# A minibinder for a pyridoxamine 5'-phosphate oxidase N-terminal domain protein

A tryptophan on a β-strand, offering both a broad aromatic face and a hydrogen-bond donor, is the landmark of this site. The target is a bacterial pyridoxamine 5'-phosphate oxidase N-terminal domain-containing protein, and its partner is a 70-residue minibinder.

Target sequence: MNQLISKIIQHEGAATIVTYSGGEPHLTATWNSYIELDKTGQLLIPAGGYHKTESNINSGSKLIMLIASKEVAGKQGMGTGLRLTGSAVFVAEGNVFNKTKNRFNWARAVLVFTVEKIEQLI

Starting binder: SLNFPIFGLDLSVKEAEAFVKEMIEKEKENPEAKKIAESILKEAQKPGVSQLEKAILLGLALMVLLAPSN

Folding the sequences together gives this model.
């Protein structure tokens, strides 16, 4: 499954992120090209804003991420998409943050997403 | 890389719905993406759809609408 995630994020596209608190979900997004899959299987996303997303995560929300590419073969033909569900934290110091800050100088933190469930939608 | 300033996007369900509607109305170059996004929006607007499922559907519509053109 990490190979499919890696293939998808090698092609530019929008990736969407849903979090929630008290039954009120919020939507944000990133670009596939911003997402890094590390060797432990975590997804690293630079965070410039994401303040409501961070508030929801700190309140115990899971994170739902949708990624897709029409350039990767899916179940029925060209084009695939995944729903990823898991836990996340925002990291604003240390080696992971420093690496992300070097790539994205506007980043205030790194959203570190631990994927717990993968659903291939197509 | 795309030129859209997406990294600061943080939408409530209501804001995301309005954003998806506007993007659908402005979509002139990809009629298939427009039709798919309209279908997803219609599903998201049905009575009884939970706020969480609505958010997931609106996220899917955004993926379709923001997909790079060939």
């Amino acid at each position: 499954m990490n190979q499919l995630i890696s293939k998808i994020i090698q092609h530019e596209g929008a990736a969407t992120i849903v979090t929630y608190s008290g039954g009120e979900p919020h939507l944000t997004a990133t670009w596939n090209s911003y997402i890094e899959l590390d060797k432990t299987g975590q997804l690293l996303i630079p965070a410039g804003g994401y303040h409501k997303t961070e508030s929801n995560i700190n309140s115990g929300s899971k994170l739902i991420m949708l990624i897709a590419s029409k350039e990767v073969a899916g179940k029925q033909g060209m084009g695939t998409g995944l729903r990823l569900t898991g836990s996340a934290v925002f990291v604003a110091e240390g080696n992971v943050f420093n690496k992300t800050k070097n790539r994205f100088n506007w980043a205030r933190a790194v959203l570190v997403f631990t994927v717990e469930k993968i659903e291939q939608l197509i | 890389s795309l030129n859209f300033p997406i990294f600061g996007l943080d939408l409530s369900v209501k804001e995301a719905e309005a954003f998806v509607k506007e993007m659908i109305e402005k979509e002139k170059e990809n009629p298939e993406a427009k039709k798919i996004a309209e279908s997803i929006l219609k599903e998201a607007q049905k009575p009884g759809v939970s706020q969480l499922e609505k958010a997931i559907l609106l996220g899917l519509a955004l993926m379709v609408l923001l997909a790079p053109s060939n």

The binder's N-terminal loop lies against that tryptophan, target W31, and follows the strand back to L27. Its third helix covers target T16, V18, Y20, P25 and I64.

Every structure and binding effect described here is predicted by computation, not measured. Each mutant is made from and compared with the reference, the best design so far, which is initially the starting binder.

## A55L

Binder A55, in helix 3, rests against target V18 and P25. Leucine here is predicted to be harmless, with no net benefit, and is not kept. It reaches further, to target H26 and L27, while binder A16 loses its contact with L27, so gains and losses may cancel.

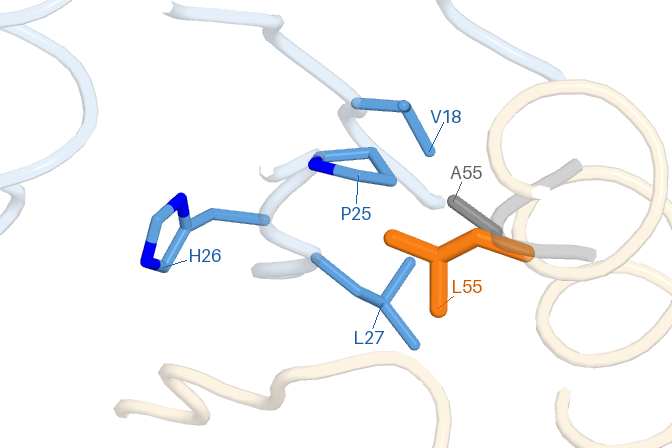
A55L, with the old side chain in gray, the new one in orange, and target V18, P25, H26 and L27 in blue. These views use one predicted model apiece and draw its polar contacts as dashes; the description keeps to bonds found in a majority of the models.

## P5D

Binder P5 sits in the N-terminal loop without a steady target partner. Aspartate is predicted to stabilize the complex, and this mutant becomes the reference. D5 meets target A47, G48, Y50 and W106 and hydrogen-bonds to the backbone of G48 and G49. Carboxylates suit exposed backbone amides, although relief from proline's rigidity may also contribute.

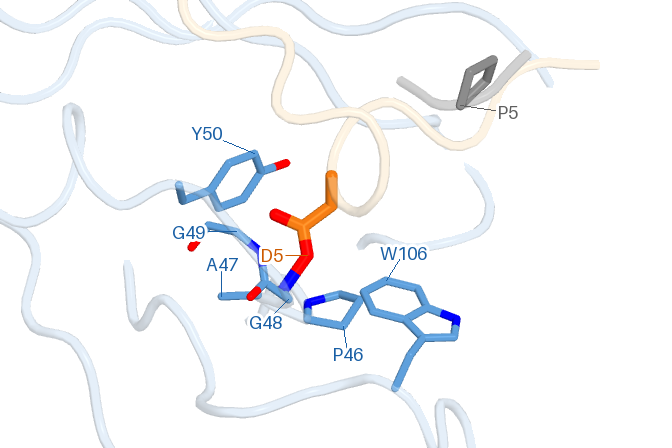
P5D near target G48, G49, Y50 and W106, with the old binder laid onto the new pose.

## V13N

In helix 1, binder V13 touches target P25. The change to asparagine is predicted to be very harmful, leaving no reliable binding arrangement. A polar amide is probably a poor partner for the nonpolar proline ring.

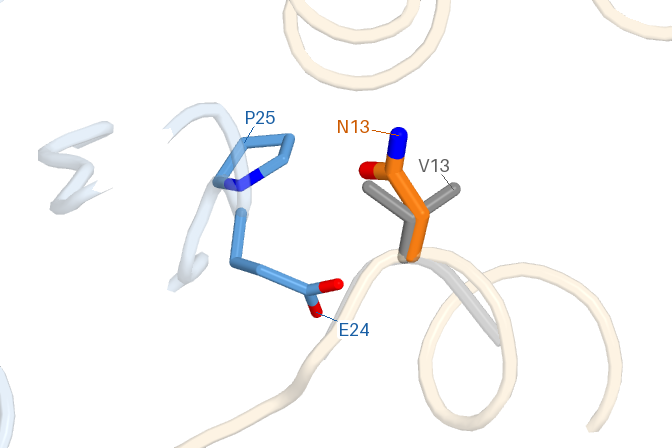
V13N beside target E24 and P25.

## D5A

Alanine replaces the binder aspartate that hydrogen-bonds to target G48 and G49. The substitution is predicted to destabilize the complex, so D5 stays. A5 has no steady contact, and binder L2 loses its backbone hydrogen bond to target W31. A methyl group may offer too little to compensate.

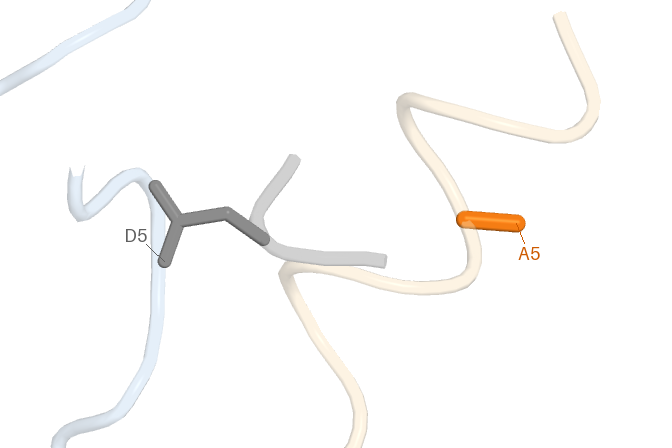
D5A, with the old binder laid onto the new pose and no target residue close enough to draw.

## F4Y+D10Q

In the binder's loop, F4 lies against target A14, A29, T30 and W31, while D10 grazes H26 to T28 and H51 to T53. Together the substitutions are predicted to be harmful. Q10 contacts target H26 and Y50, but Y4 finds no steady partner, and binder L2 loses its hydrogen bond to W31. Neither substitution can be blamed alone.

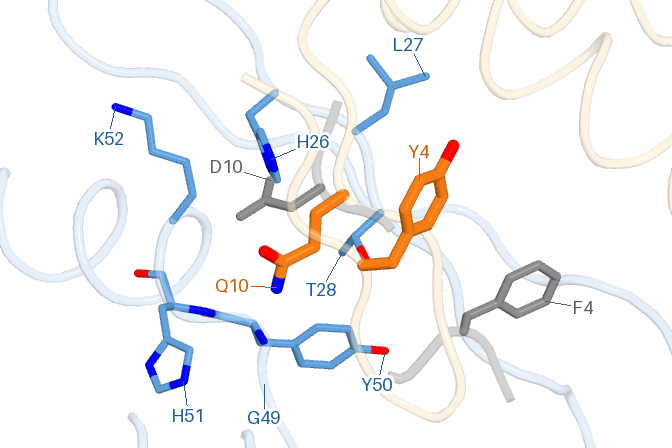
F4Y+D10Q, with target residues including H26, Y50 and K52.

## D10I

Isoleucine takes the place of binder D10, which lightly touches target H26, H51, K52 and their neighbors. This is predicted to destabilize the complex greatly, and no dependable pose emerges. A branched hydrocarbon probably fits badly among these polar and basic side chains.

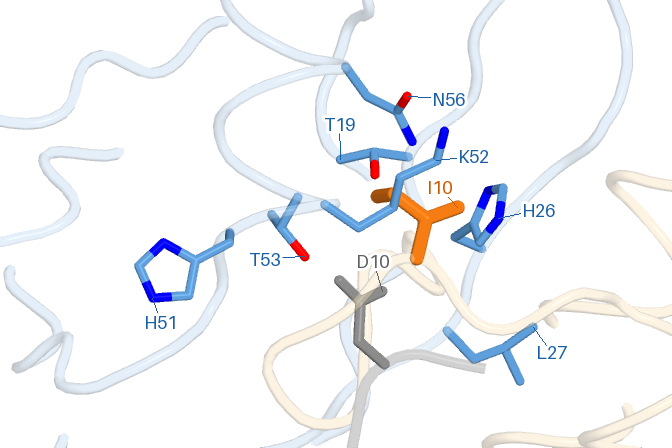
D10I laid onto the earlier design's pose, near target H26, H51, K52 and T53.

## E53M

Binder E53, in helix 3, has no lasting contact with the target. Methionine is predicted to be very harmful, and the binder cannot be placed with confidence. The contacts do not explain this; a longer-range attraction between the glutamate and target R83 is one possibility.

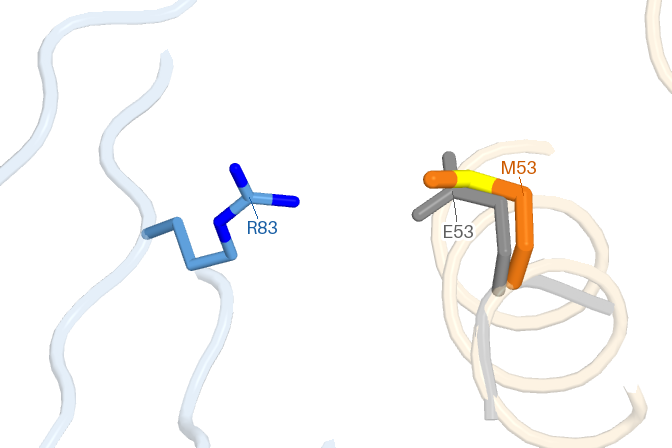
E53M with target R83.

## F4N

This substitution removes the binder ring that lies against target A14, A29, T30 and W31. It is predicted to be harmless, though no improvement, and the reference stands. N4 has no steady partner, while the backbone of binder G59 gains a hydrogen bond to target T16. The ring appears more dispensable than its contacts suggest.

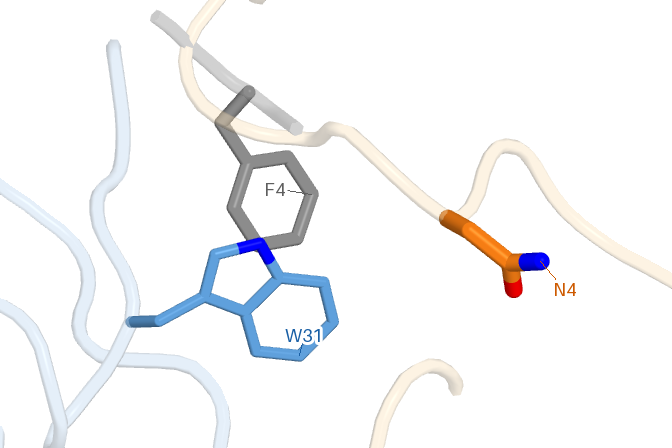
F4N near target W31, with the old binder laid onto the new pose.

## M63F+N70W

Binder M63, in helix 3, contacts target T16, L66, I67 and A68, whereas the terminal N70 has no regular partner. The pair is predicted to destabilize the complex severely, with no trustworthy pose. A rigid ring may not fit where methionine bends, but the tryptophan could also be responsible.

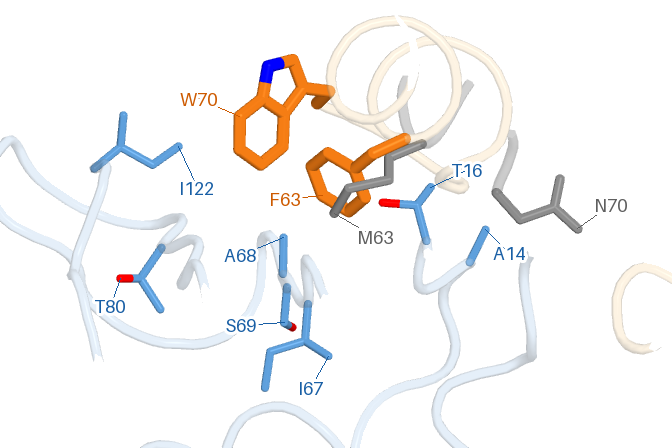
M63F+N70W, with target residues including A14, T16, I67 and A68.

## L52W

Early in helix 3, binder L52 leans on target Y20 and P25. Tryptophan is predicted to be highly harmful. The binding geometry becomes uncertain, plausibly because the indole is too large for the space leucine occupies.

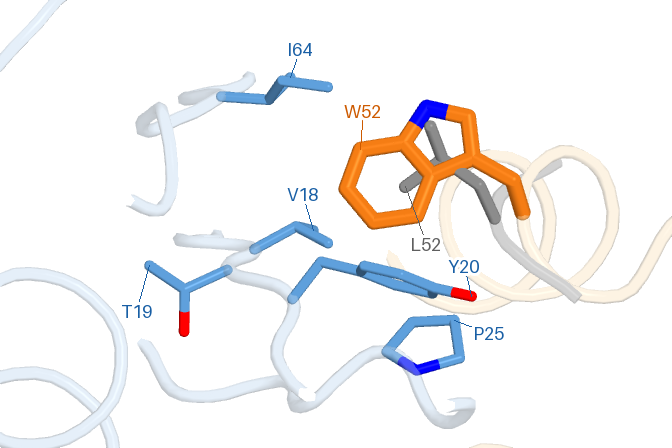
L52W among target V18, Y20, P25 and I64.

## D10Y

Here tyrosine replaces binder D10, at the fringe of target H26, H51 and K52. The mutant is predicted to be much less stable as a complex and has no well-defined pose. As with isoleucine, added bulk and lost charge are both plausible causes.

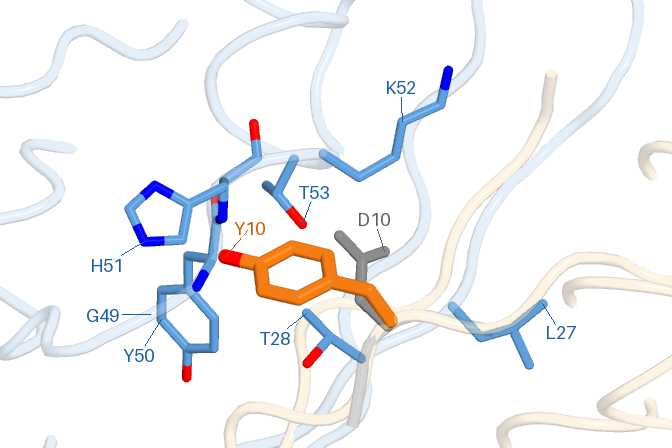
D10Y laid onto the earlier design's pose, near target L27, Y50, H51 and K52.

## L9M+P68Y

These substitutions lie in loops at opposite ends of the binder: the L9 backbone hydrogen-bonds to target T28, and P68 touches target E12. The combination is predicted to be very harmful. With no reliable structure and neither substitution tested alone, the cause remains open.

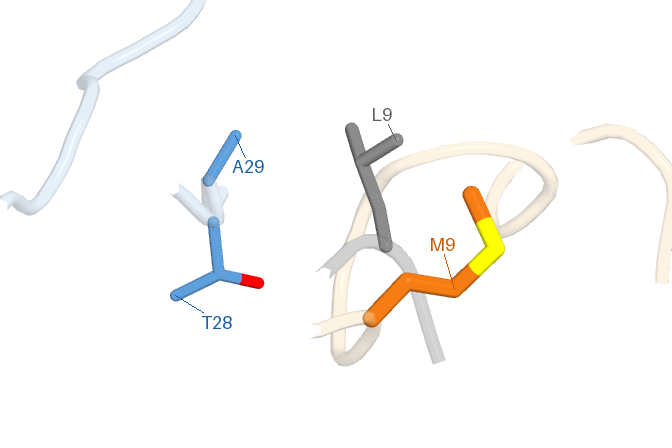
The L9M substitution beside target T28 and A29.

## D5L

Leucine replaces binder D5, which engages the target loop from A47 to Y50, as well as W106. The exchange is predicted to leave stability about the same, and D5 is retained. L5 makes no steady contact, but binder N3 now hydrogen-bonds to target W31 and binder L9 settles against T28. These adjustments may explain why leucine is tolerated where alanine is not.

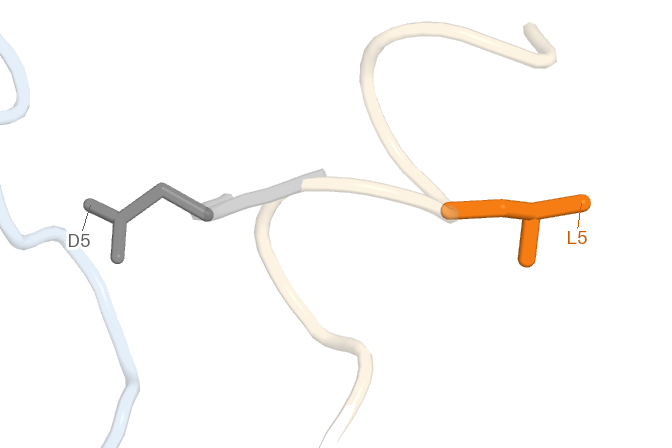
D5L, with the old binder laid onto the new pose and no target residue near enough to show.

## L2I+L52F

The backbone of binder L2 hydrogen-bonds to target W31, and binder L52 meets target Y20 and P25. Changing both is predicted to destabilize the complex. I2 keeps the hydrogen bond, while F52 keeps Y20 and trades P25 for I64. A poor fit for aromatic rings at position 52 would agree with L52W, though this pair does not isolate it.

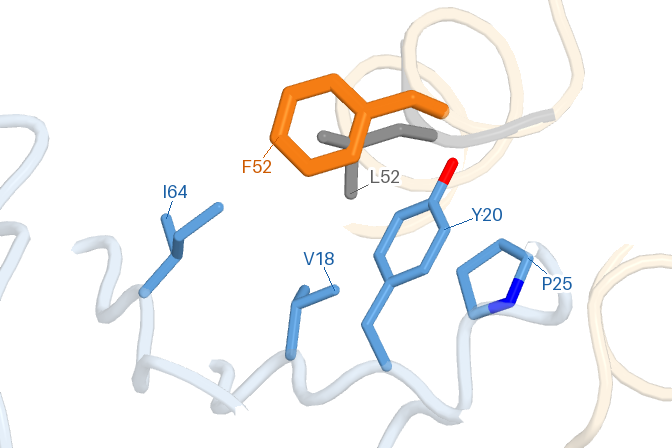
The L52F substitution among target V18, Y20, P25 and I64.

## L11Y

Binder loop residue L11 nestles against target L27, and their backbones share a hydrogen bond. Tyrosine is predicted to be strongly harmful, yielding no credible pose. Its larger ring may prevent the close approach that backbone pairing requires.

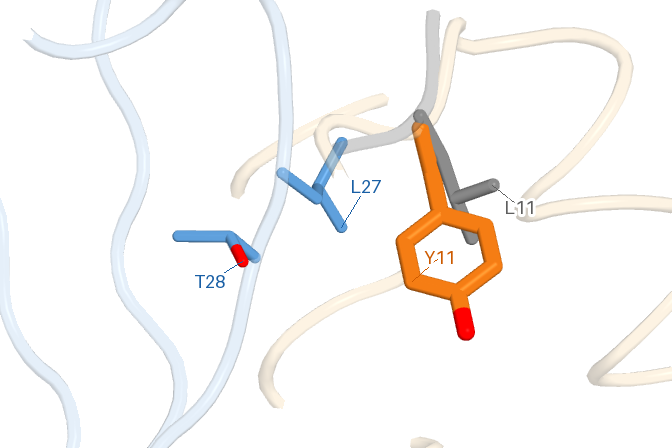
L11Y beside target L27 and T28.

## L62I+M63I

In helix 3, binder L62 only brushes target T16 and L27, while M63 lies on T16, L66, I67 and A68. The two isoleucines are predicted to stabilize the complex greatly, and both enter the reference. I62 now rests on target T16, and I63 on A14, T16 and L66; binder F7 also gains contacts with target Y34 and G48. Compact branched side chains may fit this sheet more closely, but the credit belongs to the pair.

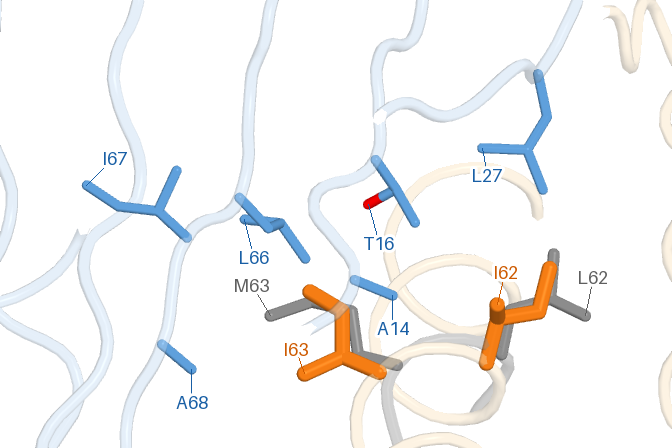
L62I+M63I, with target residues including A14, T16, L27 and L66.

## D10E

In the current reference, binder D10 skims target H26, L27 and K52. Lengthening it to glutamate is predicted to be harmless but brings no gain, so aspartate remains. E10 hydrogen-bonds to target H26 and the Y50 backbone. Its tolerance suggests that negative charge matters more here than exact length.

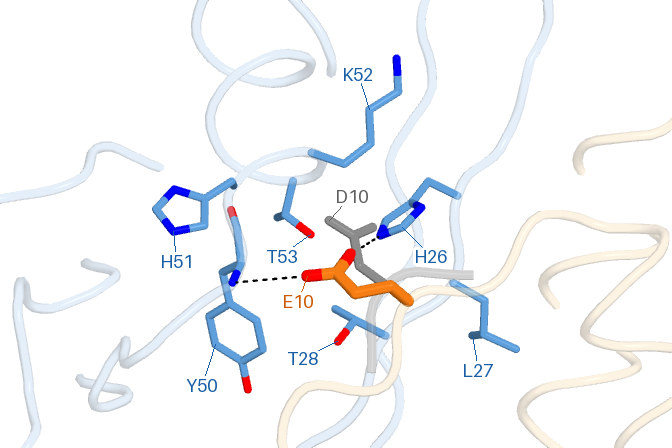
D10E near target H26, Y50, H51 and K52.

## L66F

Late in helix 3, binder L66 contacts target A14. Phenylalanine is predicted to be helpful and is carried forward. F66 itself only grazes target A14 and W31, but the binder's loop gains contacts: D5 hydrogen-bonds to target W31, F7 meets T30, and G8 pairs backbones with A29. The benefit may therefore be indirect, through better seating of the loop.

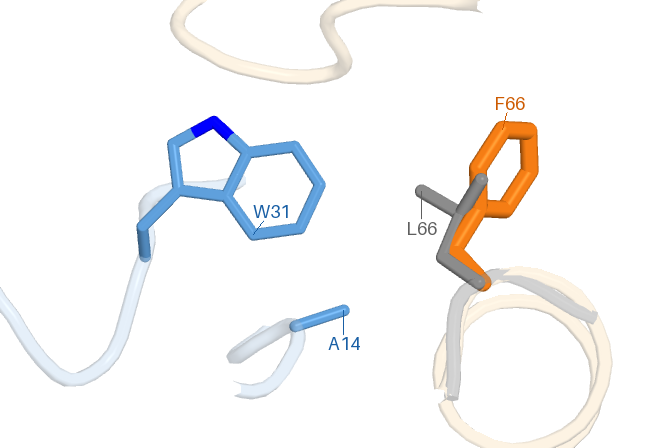
L66F beside target A14 and W31.

## P5D+L62I+M63I+L66F

The best design of the series carries these four substitutions. It is predicted to form a far more stable complex than the starting binder, and its interface is modelled with confidence.

Final binder: SLNFDIFGLDLSVKEAEAFVKEMIEKEKENPEAKKIAESILKEAQKPGVSQLEKAILLGLAIIVLFAPSN

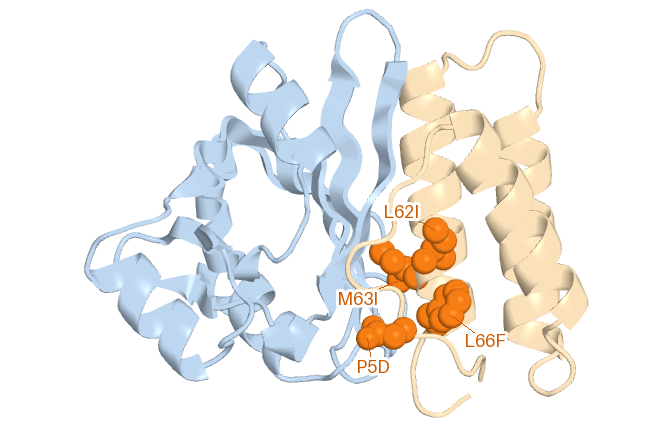
The whole final complex, with the target in pale blue, the binder in pale orange, and the side chains of P5D+L62I+M63I+L66F as orange spheres.

## What this target wants from a binder

The predictions favor a loop that follows the target strand from L27 to W31. Binder G8, L9 and L11 supply backbone hydrogen bonds, I6 lies against target W31, and F7 meets Y34, Y50 and W106. Position 10 does best with an acidic side chain, and position 11 prefers leucine to tyrosine. At position 5, aspartate outperforms proline and alanine, although leucine does about as well.

Against the sheet, the predictions favor aliphatic side chains of moderate size: binder V13 on target P25, L52 on Y20, and the I62 and I63 pair around T16. Position 55 accepts alanine or leucine, and position 66 prefers phenylalanine to leucine.

They disfavor asparagine at binder position 13, isoleucine or tyrosine at 10, and tryptophan at 52. Phenylalanine at 52 or 63 is suspect, though seen only in double mutants. Contacts alone are an incomplete guide to predicted stability: binder F4 touches the target yet can give way to asparagine, while E53 has no steady contact yet cannot give way to methionine.